Designing a minibinder against a phage tail terminator protein

The target was the phage tail terminator protein from Brevundimonas.

Target sequence: MSDLFTAIADRLAPLVSAAASVRAATSAAEVETEVLGPVPVVLVVPSGERWVEPREAGFQVSVAGRLGFSCVVAMTLPGGAPEWSAVRDQIRAALLGWTPDAPDAAGPVYAAGGRLLAYSAGDGGRWVHAFDFNLPAQATYGIQ

Starting binder sequence: SEEELEKILEFLEFSAEDQGAEEEFEEVKARAEKKGRKKMIRALAKFLMEESGSPFKDPFFDD

The predicted pose of the binder on its target:
């Protein structure tokens, strides 16, 4: 069982055929570095968690919530907008409705929208767009 | 080039739909289109990046 973001990256890698790489990235600095490297690149990035407050009762405690992540895609436009649609469709086909085999994952991935993050004016131009997702989460722990 | 500008505009339309910002996108487009395609595209890209927050800062963590 992999951590969630590694599991997502492993799921995507064989399914996003246009990408030069798919990997997890856990910090803003790592994202900024990786979006300037060889493209097209897909980065799986955590985007937050929300949990119901746990209750302690001297037994097991169970919390439910949602885990958020984004697929940050950096690409030039030699193929144009059809290439972006194809990448989004590949990501969505791989993830929507799929329940990761990872700790705390308790249900299928849902789409949450997108965001245009950046434009780099270097040679060829480079666009960075995030596709946002979330999934149900559950954690259980015991008191001994 | 004209082909590149067309592809960029198509991408920005894709991005606006993906963000759920279609109405505001069309307002910016209408205001900017008489300035020429290149300036219109820059205004649209700026709008979408501002709508999503600061580029390359910490967009992947809680607000």
């Amino acid at each position: 069982m992999s951590d969630l973001f590694t599991a997502i990256a492993d799921r995507l890698a064989p399914l996003v055929s246009a990408a030069a790489s798919v990997r997890a990235a856990t910090s803003a600095a790592e994202v900024e570095t990786e979006v300037l490297g060889p493209v097209p690149v897909v980065l799986v990035v955590p985007s937050g968690e929300r949990w119901v407050e746990p209750r302690e009762a001297g037994f097991q405690v169970s919390v439910a919530g949602r885990l958020g992540f984004s697929c940050v895609v950096a690409m030039t436009l030699p193929g144009g907008a059809p290439e972006w649609s194809a990448v989004r469709d590949q990501i969505r086909a791989a993830l929507l409705g799929w329940t990761p085999d990872a700790p705390d994952a308790a249900g299928p991935v849902y789409a949450a929208g997108g965001r245009l993050l950046a434009y780099s004016a270097g040679d060829g131009g480079r666009w960075v767009h995030a596709f946002d997702f979330n999934l149900p989460a559950q954690a259980t722990y015991g008191i001994q | 080039s004209e082909e590149e500008l067309e592809k960029i505009l198509e991408f920005l339309e894709f991005s606006a739909e993906d963000q759920g910002a279609e109405e505001e996108f069309e307002e910016v487009k209408a205001r900017a289109e008489k300035k020429g395609r290149k300036k219109m595209i820059r205004a649209l890209a700026k709008f979408l990046m501002e709508e999503s927050g600061s580029p390359f800062k910490d967009p992947f963590f809680d607000d």

Every structure and outcome described here was predicted by computation, not measured.

Alanine in place of the binder's Lys7, in helix 1, was expected to weaken binding. The lysine had hydrogen-bonded to the backbone of target Pro78, which a methyl side chain cannot do. That bond may have mattered in this sequence, but the candidate could not be placed reliably on the target and was dropped.

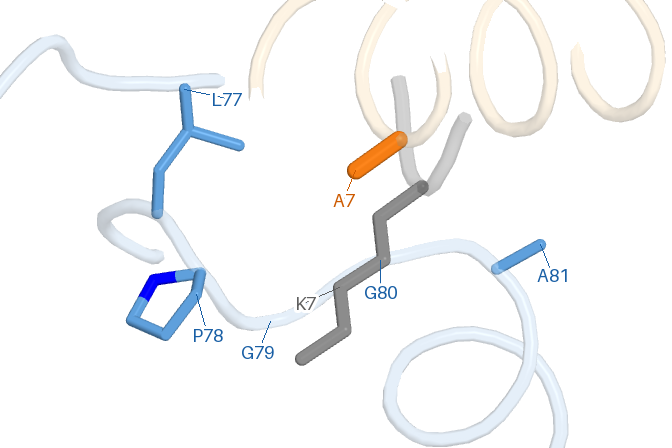
Alanine in place of Lys7 near target Leu77 to Ala81, with the old side chain gray, the new one orange and target residues blue. Here and below, any dashes link polar atoms that lie close in one sampled model; the text follows the consensus of the predictions, so the two can differ.

With threonine in place of Asp18 and methionine in place of Gln19, both in helix 1, predicted association was favored over the starting design. Asp18 had formed salt bridges with target Arg88 and Arg92 and hydrogen bonds with Gly114 and His129. Threonine instead hydrogen-bonded to Arg88 and lay against His129 and Phe131, while methionine kept the glutamine's contact with target Arg115 and added Gly114. Nonpolar packing may have outweighed the lost salt bridges, though neither substitution could be credited alone. This became the working design.

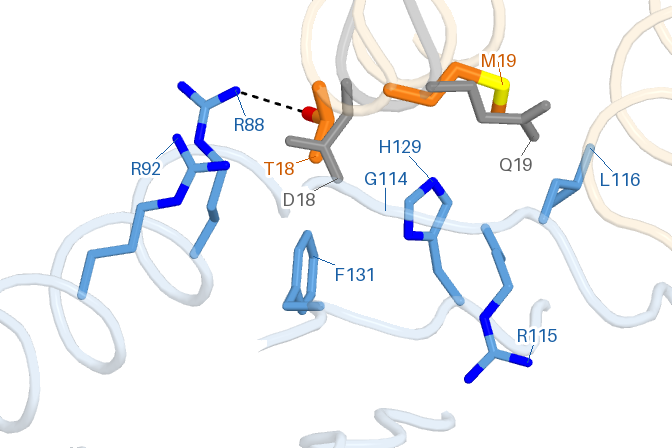
Threonine and methionine in place of Asp18 and Gln19, with target Arg88, Arg92, Gly114, Arg115, His129 and Phe131.

Modelling suggested that tyrosine in place of Phe60, in the binder's C-terminal loop, made little difference to recognition. The ring exchanged target Tyr119 and Trp127 for Ala118, and other contacts came and went, perhaps reflecting an adaptable loop. The substitution was not kept.

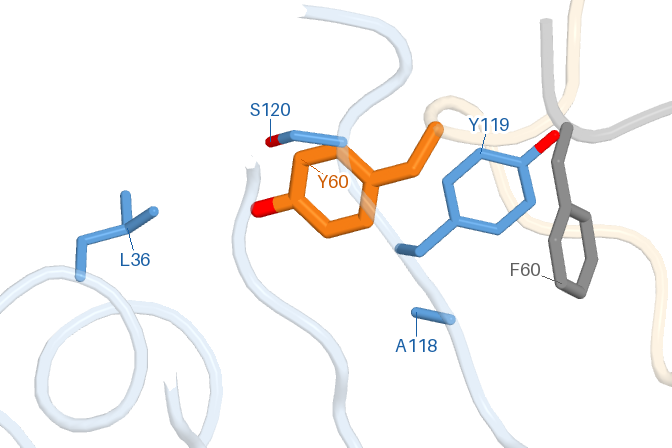
Tyrosine in place of Phe60 near target Ala118 and Tyr119, with the old binder laid onto the new pose.

I judged tyrosines in place of Leu12 and Ser52 a heavy loss for predicted binding. Leu12, in helix 1, had rested on target Trp127. Ser52, in helix 3, had fitted against target Arg115 and Leu116 and hydrogen-bonded to the latter's backbone. Either ring might have crowded the interface, but no dependable complex emerged to show this, and both were discarded.

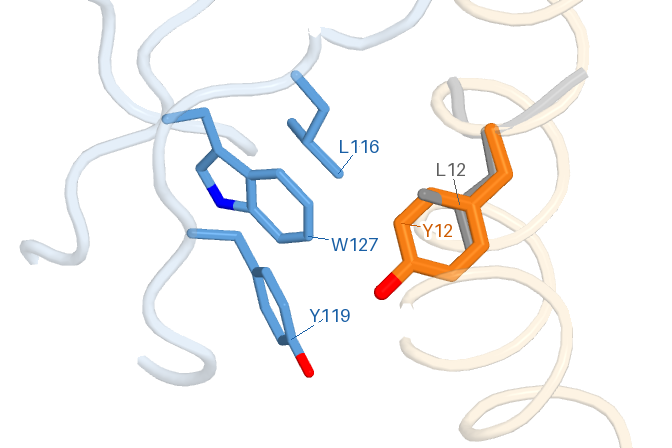
Tyrosine in place of Leu12, with target Leu116, Tyr119 and Trp127.

With histidine in place of Phe14, in helix 1, modelled binding appeared greatly diminished. Phenylalanine had nestled among target Trp84, Ser85, Arg88 and Phe131. The candidate's placement was uncertain, but a smaller, more polar ring probably suited this partly aromatic site poorly. Phe14 stayed.

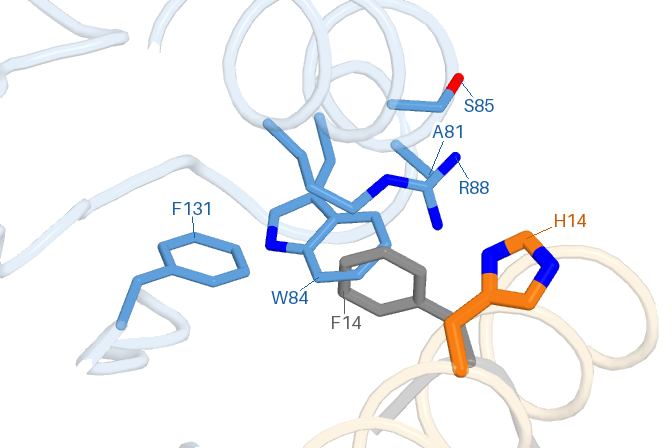
Histidine in place of Phe14, with target Trp84, Ser85, Arg88 and Phe131.

The variant with arginine in place of Glu4 was predicted to gain affinity. Glutamate, near the start of helix 1, had made no consistent contact, whereas arginine hydrogen-bonded to the backbone of target Ala121. Its length and donor groups plausibly let it reach a carbonyl that glutamate could not use. Arg4 joined the working design.

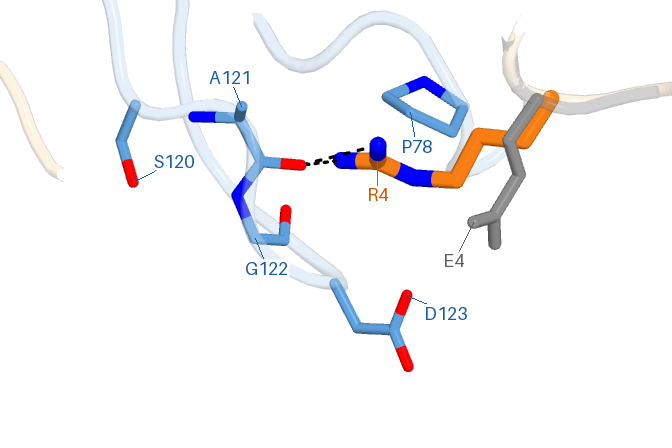
Arginine in place of Glu4, with target Ala121, Gly122 and Asp123.

Valine in place of that Arg4 was expected to weaken binding. The bond to target Ala121 disappeared and valine found no lasting partner, although binder Lys7 gained contact with target Pro78. This supported the inference that the position benefits from a long hydrogen-bond donor, and arginine was retained.

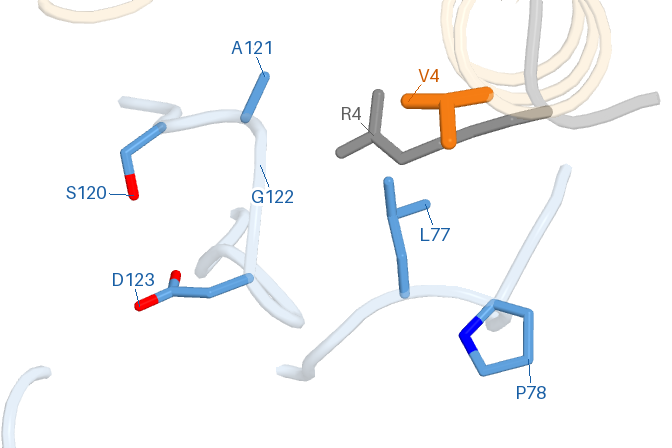
Valine in place of Arg4, with target Pro78, Ala121 and Asp123.

For the binder carrying tyrosine in place of Ser15, in helix 1, computed association was strongly disfavored relative to the working design. Serine had hydrogen-bonded to target His129. Tyrosine holds its hydroxyl much farther out and probably did not fit, although its binding geometry remained unresolved. It was set aside.

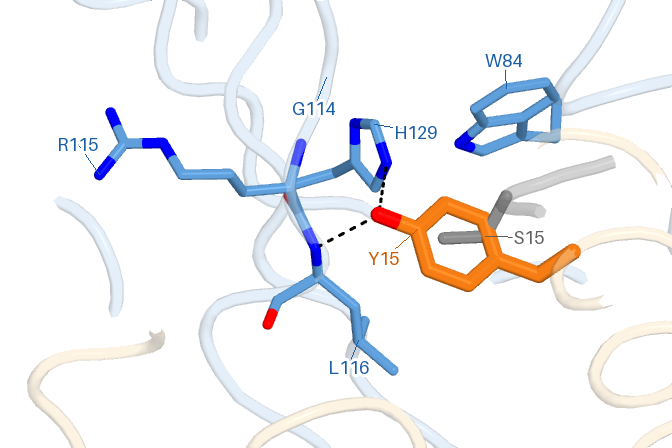
Tyrosine in place of Ser15, with target Gly114, Leu116 and His129.

Modelling suggested that tryptophan in place of Ser15 severely hindered recognition. The indole touched target Gly114, Arg115, Leu116, His129 and Phe131, but the serine's hydrogen bond was gone. Binder Thr18 also lost His129 and Phe131, and binder Met19 lost Gly114. Bulk here apparently gained contacts at its neighbors' expense, and Ser15 remained.

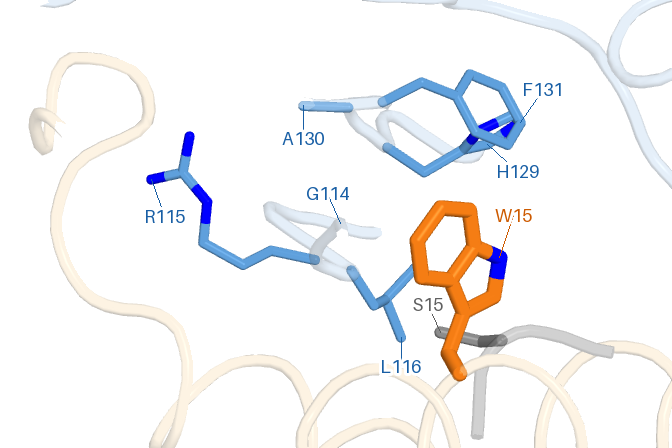
Tryptophan in place of Ser15, with target Gly114, Arg115, Leu116, His129 and Phe131.

I counted tyrosine in place of Phe11, in helix 1, a large loss for predicted binding. Phenylalanine had sat among target Leu77, Trp84, Leu116, Trp127 and His129. An added hydroxyl could be costly to bury in such largely nonpolar surroundings, though there was no trustworthy structure to confirm it. The working design was unchanged.

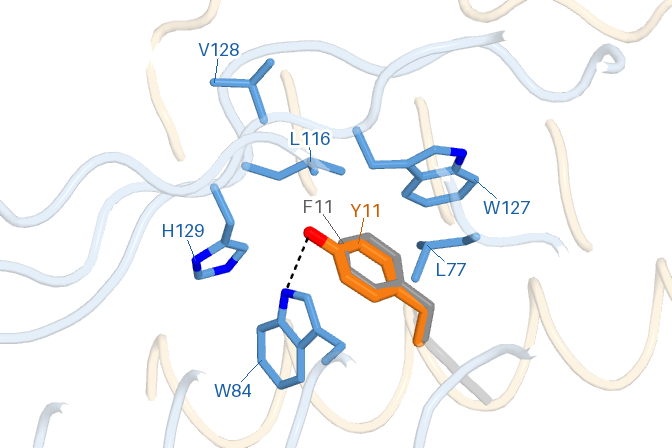
Tyrosine in place of Phe11, with target Leu77, Trp84, Leu116, Trp127 and His129.

With leucine in place of Lys57, in the binder's loop, modelled binding appeared essentially unaffected. Neither side chain held a persistent contact with the target, which probably explained why removing the charge mattered so little. Leucine was not carried forward.

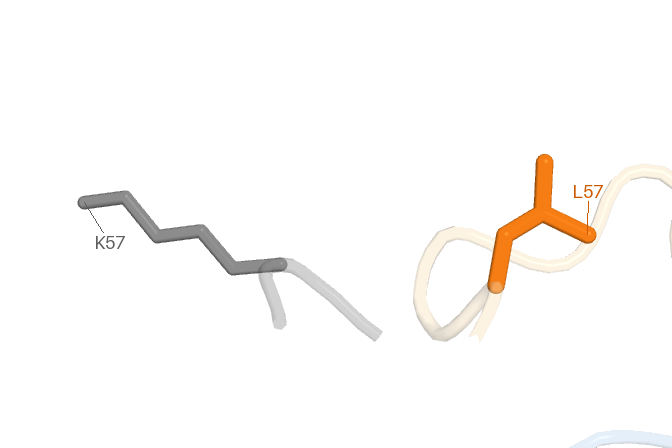
Leucine in place of Lys57, with the old binder laid onto the new pose and no target residue close enough to draw.

The variant with tyrosine in place of Ala45 and alanine in place of Met49, both in helix 3, was predicted to keep roughly the working design's affinity. Ala45 had met only target Tyr119, while tyrosine added Leu116, Trp127 and a hydrogen bond to the Tyr119 backbone. Met49 had covered target Leu116, Ala118 and Tyr119, but alanine merely grazed Leu116. Binder Phe11 also lost target Leu77. Gains and losses may have cancelled, and the pair was not adopted.

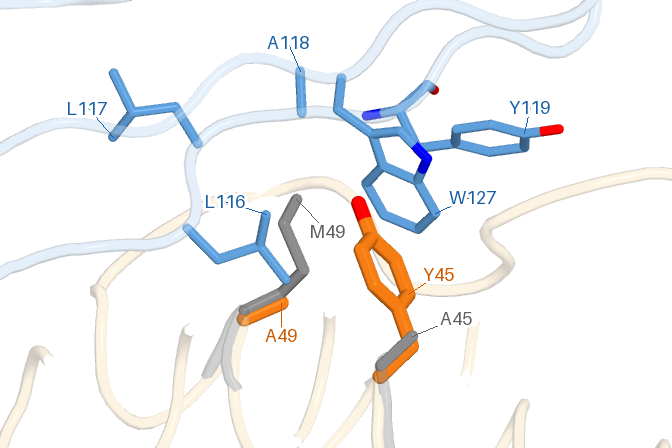
Tyrosine and alanine in place of Ala45 and Met49, with target Leu116, Ala118, Tyr119 and Trp127.

Alanine in place of Lys7, leucine in place of Ala45 and tyrosine in place of Phe60 were together expected to improve binding. Leucine kept target Tyr119 and reached Trp127, a reasonable match of nonpolar surfaces. Lys7 by now only brushed target Leu77 and Pro78, which may explain why an equally peripheral alanine was tolerated this time. Tyr60 gave up the phenylalanine's contacts with target Leu36, Ala118, Tyr119, Arg126 and Val128, while binder Arg4 gained a bond to the Leu77 backbone. No single substitution could be credited, and all three entered the working design.

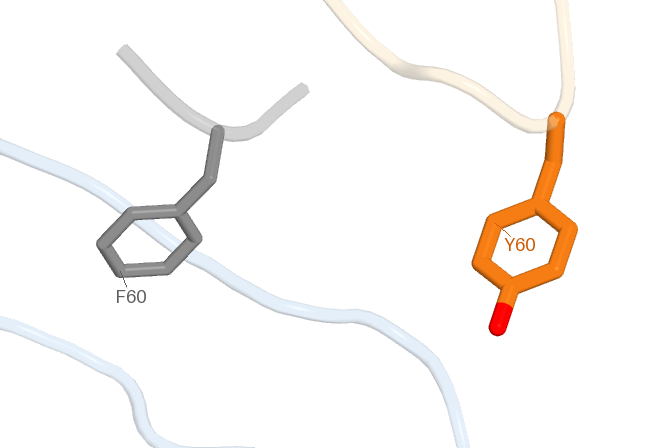
Tyrosine in place of Phe60, with the old binder laid onto the new pose and no target residue close enough to draw.

With asparagine in place of Lys57, predicted association was about on par with the working design. Both loop residues only skimmed target Tyr119, and a new contact between binder Phe61 and target Ala121 brought no evident benefit. Lysine stayed.

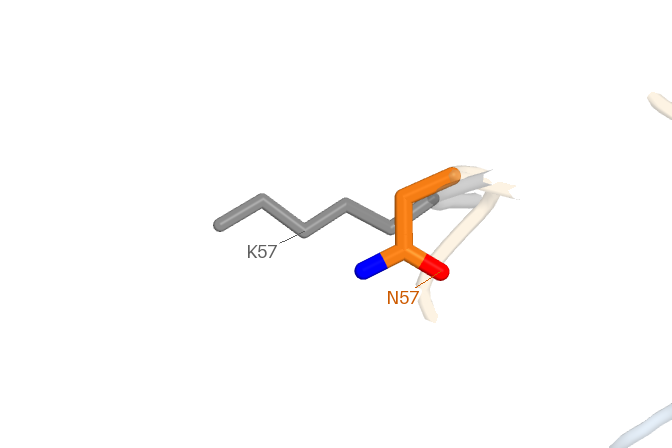
Asparagine in place of Lys57, with no target residue near enough to show.

Modelling suggested that aspartate in place of Phe14 and arginine in place of Ser52 greatly hindered recognition. Aspartate formed a salt bridge with target Arg88 but abandoned the ring's packing against Trp84, Ser85 and Phe131. Arginine scarcely reached target Arg115 and lost the serine's bond to the Leu116 backbone, while binder Thr18 and Ser54 lost hydrogen bonds too. A new charge pair apparently could not replace that close fit, though the blame could not be apportioned. Neither substitution was kept.

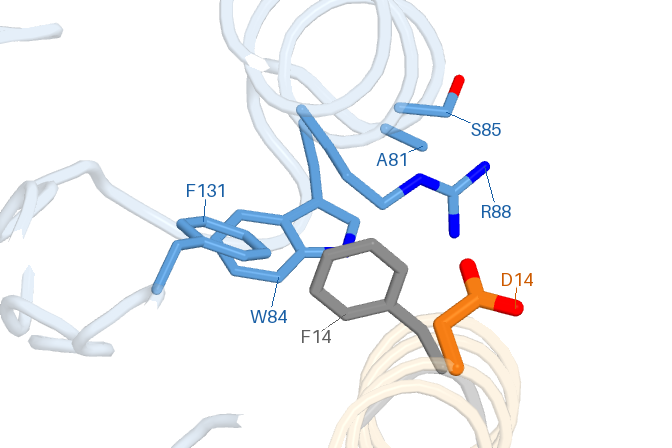
Aspartate in place of Phe14, with target Trp84, Ser85, Arg88 and Phe131.

I called serine in place of Glu10, in helix 1, a winner for predicted binding. Glutamate had made only glancing contact with target Gly79, Gly80 and Ala81, whereas serine hydrogen-bonded to the Ala81 backbone. A short, neutral side chain probably fitted better beside this stretch of main chain, and it was kept.

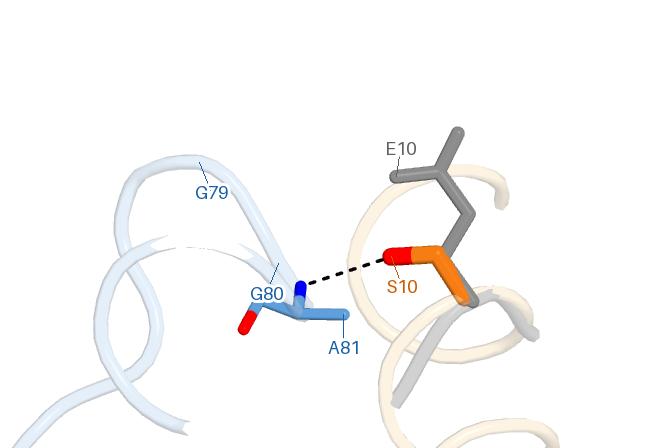
Serine in place of Glu10, with target Gly79, Gly80 and Ala81.

That candidate was the best overall, with a confidently modelled interface and far better predicted binding than the start. It carried Arg4, Ala7, Ser10, Thr18, Met19, Leu45 and Tyr60.

Final binder sequence: SEERLEAILSFLEFSAETMGAEEEFEEVKARAEKKGRKKMIRALLKFLMEESGSPFKDPYFDD

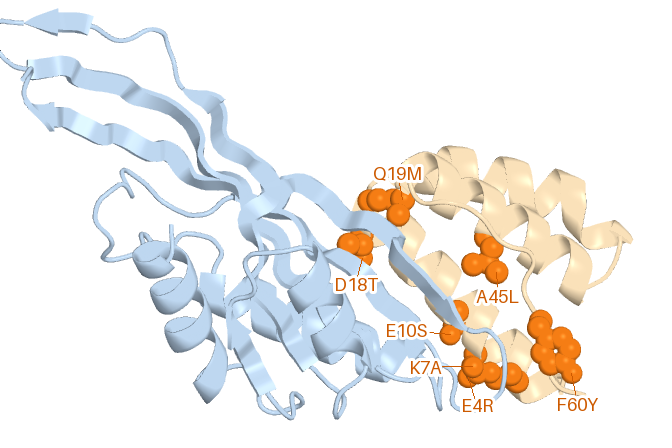
The whole final complex, with the target pale blue, the binder pale orange and side chains that differ from the start as orange spheres.

The predictions favored a binder whose helix 1 set two nonpolar rings, Phe11 and Phe14, against the target surface around Trp84, Trp127 and Phe131. Around them, they favored small hydrogen-bonding side chains at binder positions 10 and 15, facing target Ala81 and His129, and the Thr18 and Met19 pair. Position 4 suited a long, positive donor, with arginine ultimately bonding to the backbones of target Leu77, Ala121 and Gly122 and pairing with Asp123. In helix 3, nonpolar Leu45 and Met49 covered target Leu116, Tyr119 and Trp127, while binder Ser52 and the nearby Ser54 held the Leu116 backbone.

The predictions argued against added polarity at binder positions 11 and 14 and large rings at 15. Bulk at 12 and 52 was also suspect, although tested only in combinations. Loop positions 57 and 60 tolerated the substitutions tried, with no predicted gain when changed alone.